Designing a small helical binder for a copper-binding protein

The target is a copper-binding protein from Alphaproteobacteria, possibly a single domain of it.

Target sequence: MRKILYLFLTLLISSAAFADKNMKIGKKGKISDVTRTIQVKMYDNYYEPNSFSFKKGETVKFEVINAGELVHEFNIANAMLHLKHQPEMSKMVEHEILLPDSIDKEKMKNMGKTDHAMGHAHSNSVLLSPNEKGTIIWKFVNAVNIEIACNVPGHYQDGMIAAVNLN

Its site combines a helical stretch, from about Ala79 to Glu94, with loops carrying Pro100 and Pro153 and a short helix around Gln157. An 83-residue minibinder meets this surface with its second and third helices.

Starting binder: SAEEELERAFQRSLKAFRKAMKAHRKRRKGMGPEEAEEDAKRLVREYDAAFGREIRAIPGATPRQILRAQARLLIEMAKLVEE

Predicted starting complex, target first:
């Protein structure tokens, strides 16, 4: 009974706190608000540059290329969200959507119709095979403890993380 | 074979992580929610990194086998964190 009541209250409070928490990593930005464009290269298993410094509330355009030989992710979040995302990425591996050096885009699209996590449709992230490019326009409003990371299984723990300082 | 060595490494790592999580659950009784979450996160990162180093050293383990093994441990650790 206590666990059931606690879970129910947690779900109600978590819904409001979840909406607030979602705002704590920023949001998709508008191209008209972009103050700078940053070129990012992903290698096996690191970013170049591996640290960033922006103003609080700044809208930044990231132009990302995977220059490595493995699949990599460029994900703007906090450490807790990265850890929560990693089991989702791991299930993409189990379903053979995510392979070491390729993504089965047809399977990702088809399974994404019934399981959002399998589709990897996140506004804060791009998941790129070797030589692929992606763009994120991100507004760092109400953003706290941000790090950019790759959540491909094993890559986060190998240190594929870039620091983000908001001043 | 590489598959047999991978399975032994997986079982060892999972067993060690279960033990670490038992200790974590005792420690978190004196922690706030954010501190407890950070402690569990540290353990996941630590055990995942150690496992990754071990399995990459297994002769004959392919990139696909390594990725699958890493993914499998992350899923099992996530279940244990939620218990």
């Amino acid at each position: 009974m206590r666990k059931i009541l606690y879970l129910f209250l947690t779900l109600l409070i978590s819904s409001a706190a979840f909406a607030d928490k979602n705002m704590k990593i920023g949001k998709k930005g508008k191209i008209s608000d972009v103050t700078r464009t940053i070129q990012v290269k992903m290698y096996d298993n690191y970013y170049e540059p591996n640290s960033f410094s922006f103003k609080k509330g700044e809208t930044v355009k990231f132009e990302v290329i995977n220059a490595g030989e493995l699949v990599h992710e460029f994900n703007i979040a906090n450490a807790m969200l990265h850890l929560k995302h990693q089991p989702e990425m791991s299930k993409m591996v189990e379903h053979e959507i995510l392979l070491p050096d390729s993504i089965d885009k047809e399977k990702m699209k088809n399974m994404g119709k019934t399981d959002h996590a399998m589709g990897h449709a996140h506004s804060n992230s791009v998941l790129l095979s070797p030589n692929e490019k992606g763009t994120i326009i991100w507004k760092f409003v109400n953003a706290v403890n941000i790090e950019i990371a790759c959540n491909v299984p094993g890559h986060y723990q190998d240190g594929m993380i870039a620091a983000v300082n908001l001043n | 074979s590489a598959e047999e060595e991978l399975e032994r490494a997986f079982q060892r790592s999972l067993k060690a992580f279960r033990k670490a999580m038992k200790a974590h659950r005792k420690r978190r009784k004196g922690m706030g929610p954010e501190e407890a979450e950070e402690d569990a996160k540290r353990l996941v990162r630590e055990y995942d990194a150690a496992f990754g180093r071990e399995i990459r050293a297994i002769p004959g383990a392919t990139p696909r086998q390594i990725l699958r093994a890493q993914a499998r441990l992350l899923i099992e650790m996530a279940k244990l964190v939620e218990e």

The structures are computed, and each verdict on binding is a prediction drawn from a modelled interface, with nothing measured. Every swap is made in the binder, on the running best, and the residues it touches belong to the target.

1. What happens if Ala71, which rests against the target's Ser90, Val93 and Pro153 from the third helix, becomes Phe? The design scores far below the start, and no reliable pose emerges. An aromatic ring probably cannot fit where a methyl group sits.

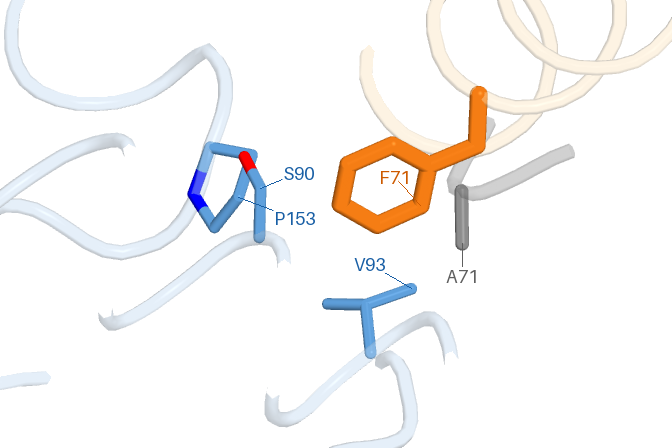
Ala71 to Phe beside Ser90, Val93 and Pro153, with the old side chain gray, the new one orange and target residues blue. Here and below, any dashes link polar atoms that lie close in one sampled model; the text counts only contacts that most of the models share.

2. How does Leu74 to Gln fare, one turn along, where leucine lies against Pro153? The modelled interaction gets stronger, and this becomes the running best. Glutamine keeps the proline contact and adds a hydrogen bond to the target's Ser90, which a hydrocarbon side chain cannot offer and which likely explains the gain.

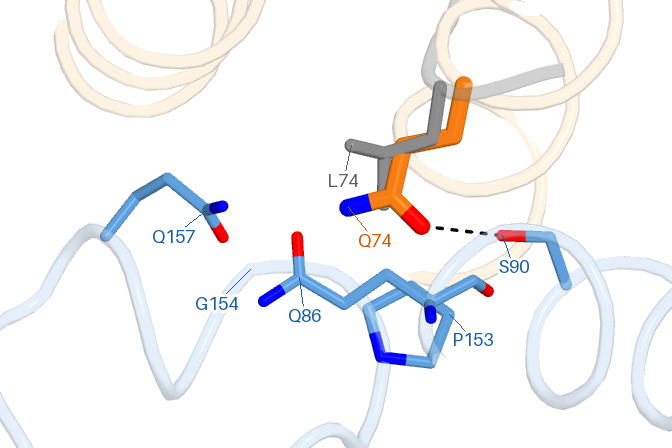
Leu74 to Gln near the target's Gln86, Ser90 and Pro153.

3. What about Ala71 to Arg, again facing Ser90, Val93 and Pro153? This is predicted to be very damaging, with no trustworthy placement of the binder. A flexible, charged side chain fails as the ring does, suggesting that space is the constraint.

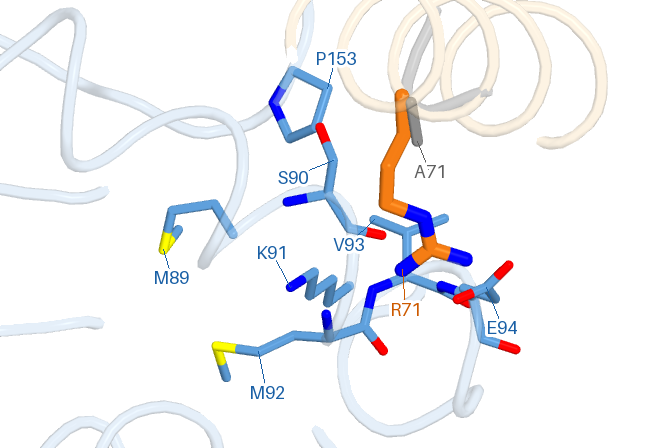
Ala71 to Arg, overlaid on the earlier pose, with target Ser90, Val93 and Pro153.

4. What comes of pairing Glu38 to Phe with Leu67 to Asn? Glu38 grazes Met80, while Leu67 nestles among Val93, Leu99, Pro100 and Pro153. The pair scores far below the running best. Phe38 finds no lasting partner, and Asn67 retains only Val93. A polar amide on this nonpolar patch is the likelier culprit, though neither swap is tested alone.

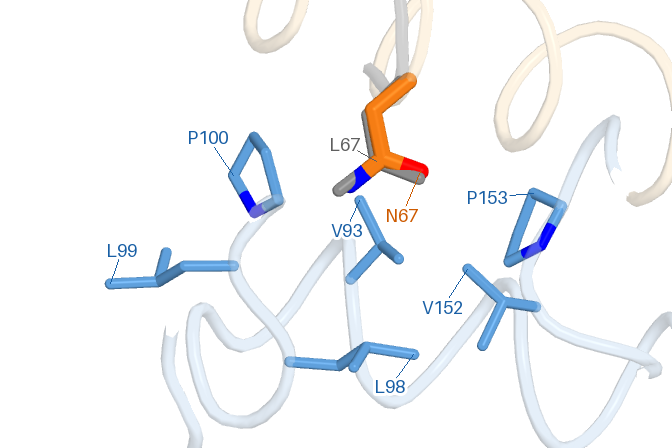
Leu67 to Asn among the target's Val93, Leu99, Pro100 and Pro153.

5. And Lys41 to Met with Ile75 to Leu? Lys41 lies along Met80 and Leu83, and Ile75 against Ser90, Lys91 and Glu94. Together the swaps are predicted to be advantageous, and both carry forward. Met41 covers the same nonpolar pair without a charge, Leu75 also reaches Pro87, and the binder's Glu37 and Glu38 settle against Lys84 and Met80 respectively. Closer packing plausibly helps, but the credit cannot be divided.

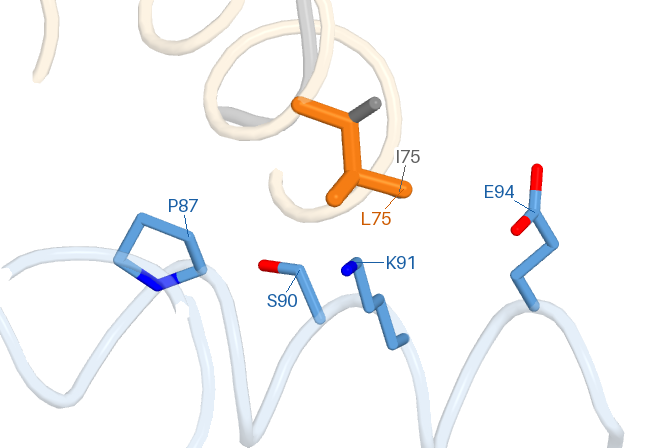
Ile75 to Leu facing the target's Pro87, Ser90, Lys91 and Glu94.

6. Where do Glu38 to Leu and Ala78 to Asn lead, given that the old residues touch Met80 and Pro87 respectively? The design scores level with the running best, which stays. Each new residue keeps its predecessor's partner, so these positions appear to allow some variety.

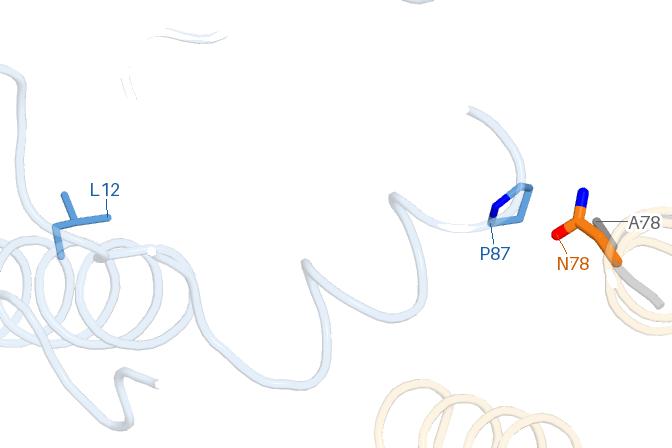
Ala78 to Asn with the target's Pro87.

7. What does Asp48 to Gln do, where aspartate hydrogen-bonds to the target's Gln157? It is predicted to be tolerated, without gain, and is left behind. Gln48 still leans on Gln157 but loses the hydrogen bond, which therefore seems dispensable.

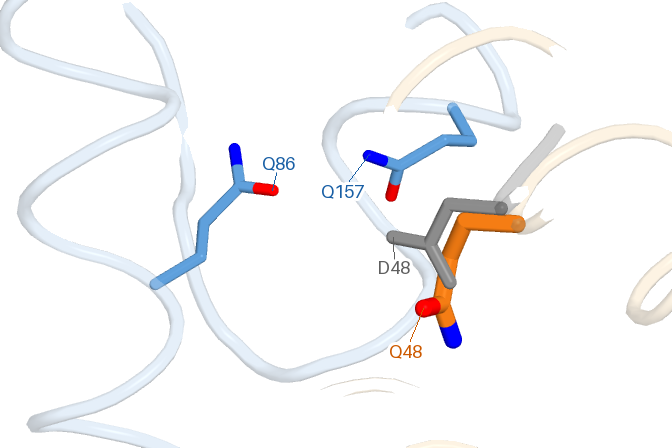
Asp48 to Gln beside the target's Gln86 and Gln157.

8. How do Ala71 to Pro and Gln74 to Arg behave together? Ala71 sits against Ser90, Val93 and Pro153, and Gln74 now hydrogen-bonds to both Gln86 and Ser90. The design scores far below the running best and has no dependable pose. Proline may distort the helix and arginine may crowd the site; either could be enough.

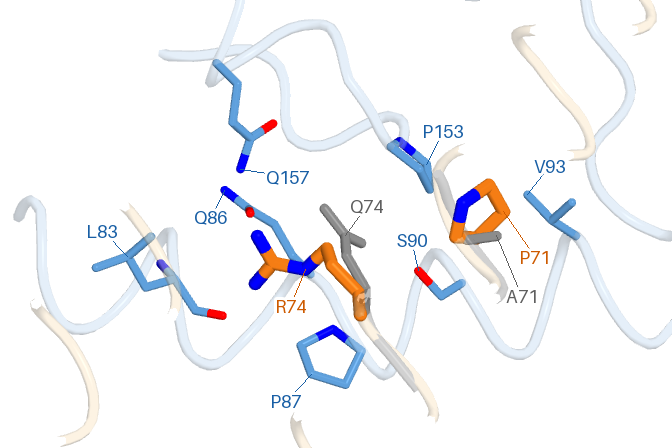
Ala71 to Pro and Gln74 to Arg, overlaid on the earlier pose, with target Gln86, Ser90, Val93 and Pro153.

9. What follows from Glu82 to Gln, at the end of the third helix, where glutamate has no regular partner? The modelled interaction is essentially unchanged, so Glu82 stays. Glutamine finds no partner either, and the charge here probably matters little.

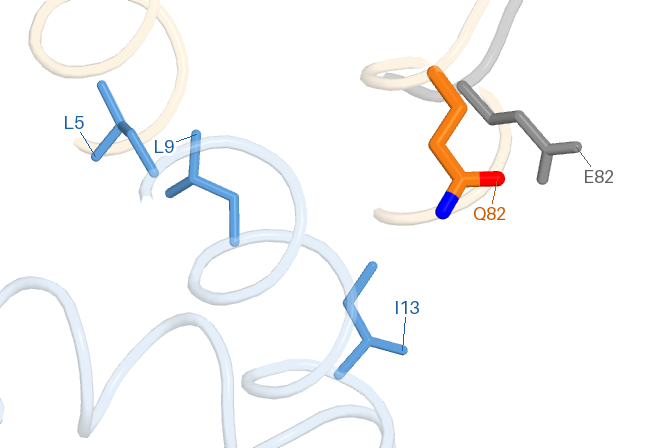
Glu82 to Gln with the target's Leu5, Leu9 and Ile13.

10. What of Arg56 to Lys with Glu83 to Ser? Arg56 forms a salt bridge with Asp158, while the binder's terminal Glu83 makes no stable contact. Both are predicted to be tolerated, but bring no improvement and are dropped. Lysine preserves the bridge, so either positive side chain seems to serve, and Ser83 remains unengaged.

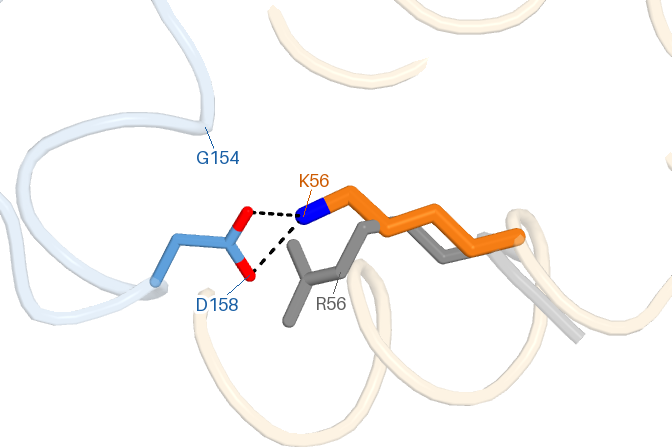
Arg56 to Lys near the target's Gly154 and Asp158.

11. What results from Gln74 to Pro, replacing the hydrogen-bond partner of Gln86 and Ser90? The modelled interaction gets much weaker. Pro74 only brushes Ser90, and the binder's Arg64, Leu75 and Ala78 each lose a contact. Proline removes the side-chain amide and probably bends the helix too.

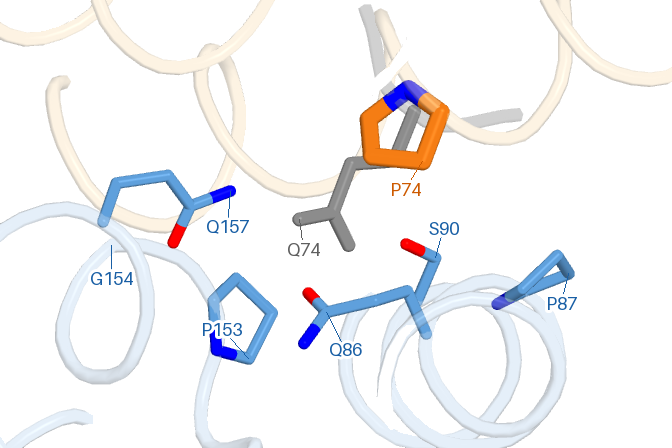
Gln74 to Pro near the target's Gln86, Ser90 and Pro153.

12. How does the design respond to Arg45 to Gln with Leu67 to Ala? Arg45 lies across Leu83 and Tyr156, and Leu67 fills the patch between Val93, Leu99, Pro100 and Pro153. It scores far below the running best. Gln45 loses Tyr156, and Ala67 scarcely reaches Val93 and Pro100. Lost nonpolar packing at 67 would fit the asparagine result, although Gln45 may contribute.

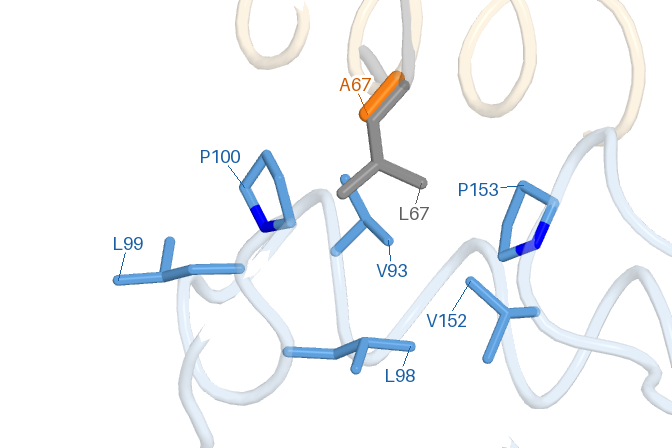
Leu67 to Ala among the target's Val93, Leu99, Pro100 and Pro153.

13. And if the unpartnered Glu82 becomes Tyr? The predicted binding hardly moves, and the running best stands. The ring just skims the target's Lys84, apparently too lightly to count.

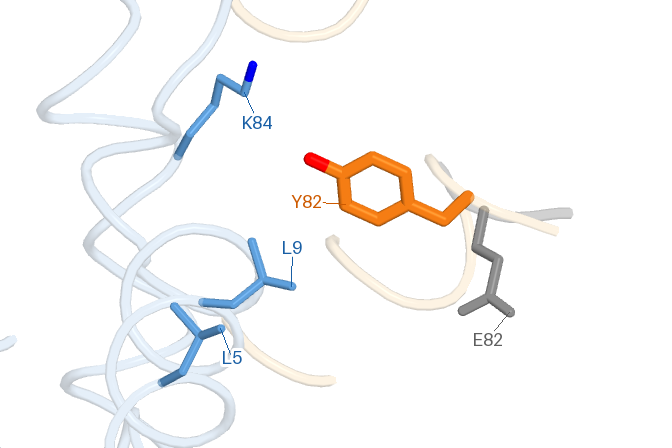
Glu82 to Tyr with the target's Leu5, Leu9 and Lys84.

14. What do Glu37 to Gln and Ala78 to Ile bring? Glu37 rests on Met80 and forms a salt bridge with Lys84, while Ala78 touches Pro87. The combination is predicted to be damaging. Gln37 has only a faint contact with Lys84, and Ile78 stays on Pro87. The missing charge pair may be responsible, or the added bulk at 78.

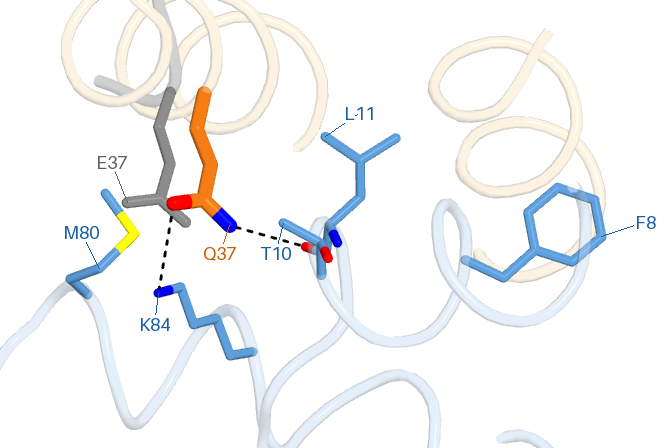
Glu37 to Gln beside the target's Met80 and Lys84.

15. What happens with Glu37 to Val and Leu75 to Phe? Glu37 is the partner of Met80 and Lys84, and Leu75 spans Pro87, Ser90, Lys91 and Glu94. The modelled interaction gets far weaker. The binder shifts, with Val37 keeping only Met80 and Phe75 only Lys91. The ring may push the helices apart, though the salt bridge is gone as well.

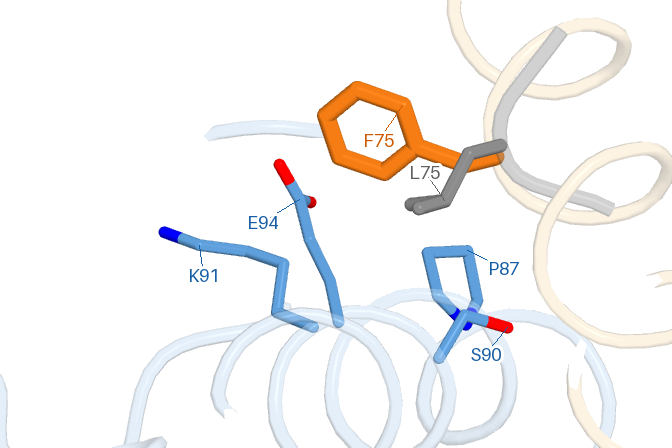
Leu75 to Phe facing the target's Pro87, Ser90, Lys91 and Glu94.

16. How about Glu37 to Phe with Arg45 to Gly, where the old residues meet Met80 and Lys84, and Leu83 and Tyr156, respectively? This design scores below the running best. Phe37 holds Met80 without the salt bridge, and Gly45 is almost out of reach of the target. Both losses could matter, and glycine may also loosen the helix.

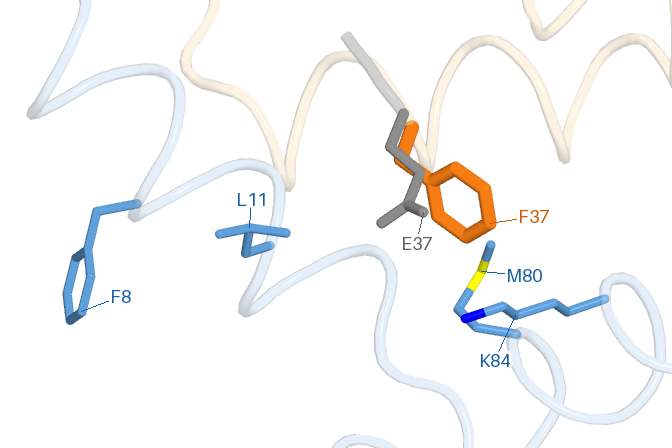
Glu37 to Phe beside the target's Met80 and Lys84.

17. What is the effect of Arg64 to Leu with Gln74 to Asn? Arg64 forms a salt bridge with Glu96 and touches Pro100, while Gln74 hydrogen-bonds to Gln86 and Ser90. The pair is predicted to be tolerated, with no advantage, and is not kept. Leu64 stays on Pro100, and Asn74 retains the Ser90 bond. That bond may be the useful one, while the Glu96 bridge looks optional.

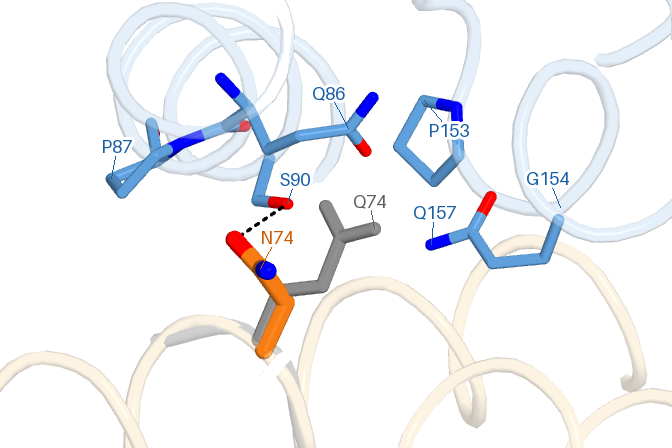
Gln74 to Asn near the target's Gln86, Ser90 and Pro153.

The best design overall is design 5, carrying Lys41 to Met, Leu74 to Gln and Ile75 to Leu. It scores far above the start, and its interface is modelled with confidence.

Final binder: SAEEELERAFQRSLKAFRKAMKAHRKRRKGMGPEEAEEDAMRLVREYDAAFGREIRAIPGATPRQILRAQARLQLEMAKLVEE

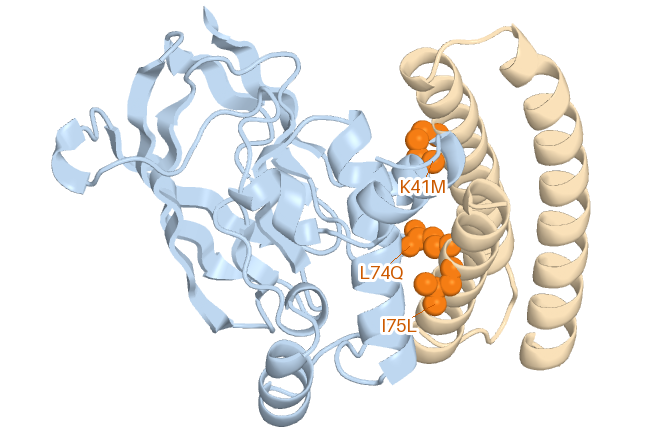
The final complex, with the target pale blue, the binder pale orange and the changed side chains as orange spheres.

What, then, does this target want? On the binder's third helix, the predictions favor a small alanine at 71, a leucine at 67 to cover the target's Val93, Leu99, Pro100 and Pro153, and an amide at 74 to hydrogen-bond with Ser90. They also favor Leu75 reaching Pro87 together with Met41 over Met80 and Leu83.

On the second helix, they lean toward keeping Glu37 opposite the target's Lys84 and Arg45 across Leu83 and Tyr156, although neither is ever changed alone. Either arginine or lysine at 56 pairs with Asp158, and binder positions 38, 48, 64, 82 and 83 accept the swaps in the designs that score level. The models argue against bulk at 71 and proline within the third helix and, less directly, against a short or polar residue at 67 or an aromatic ring at 75.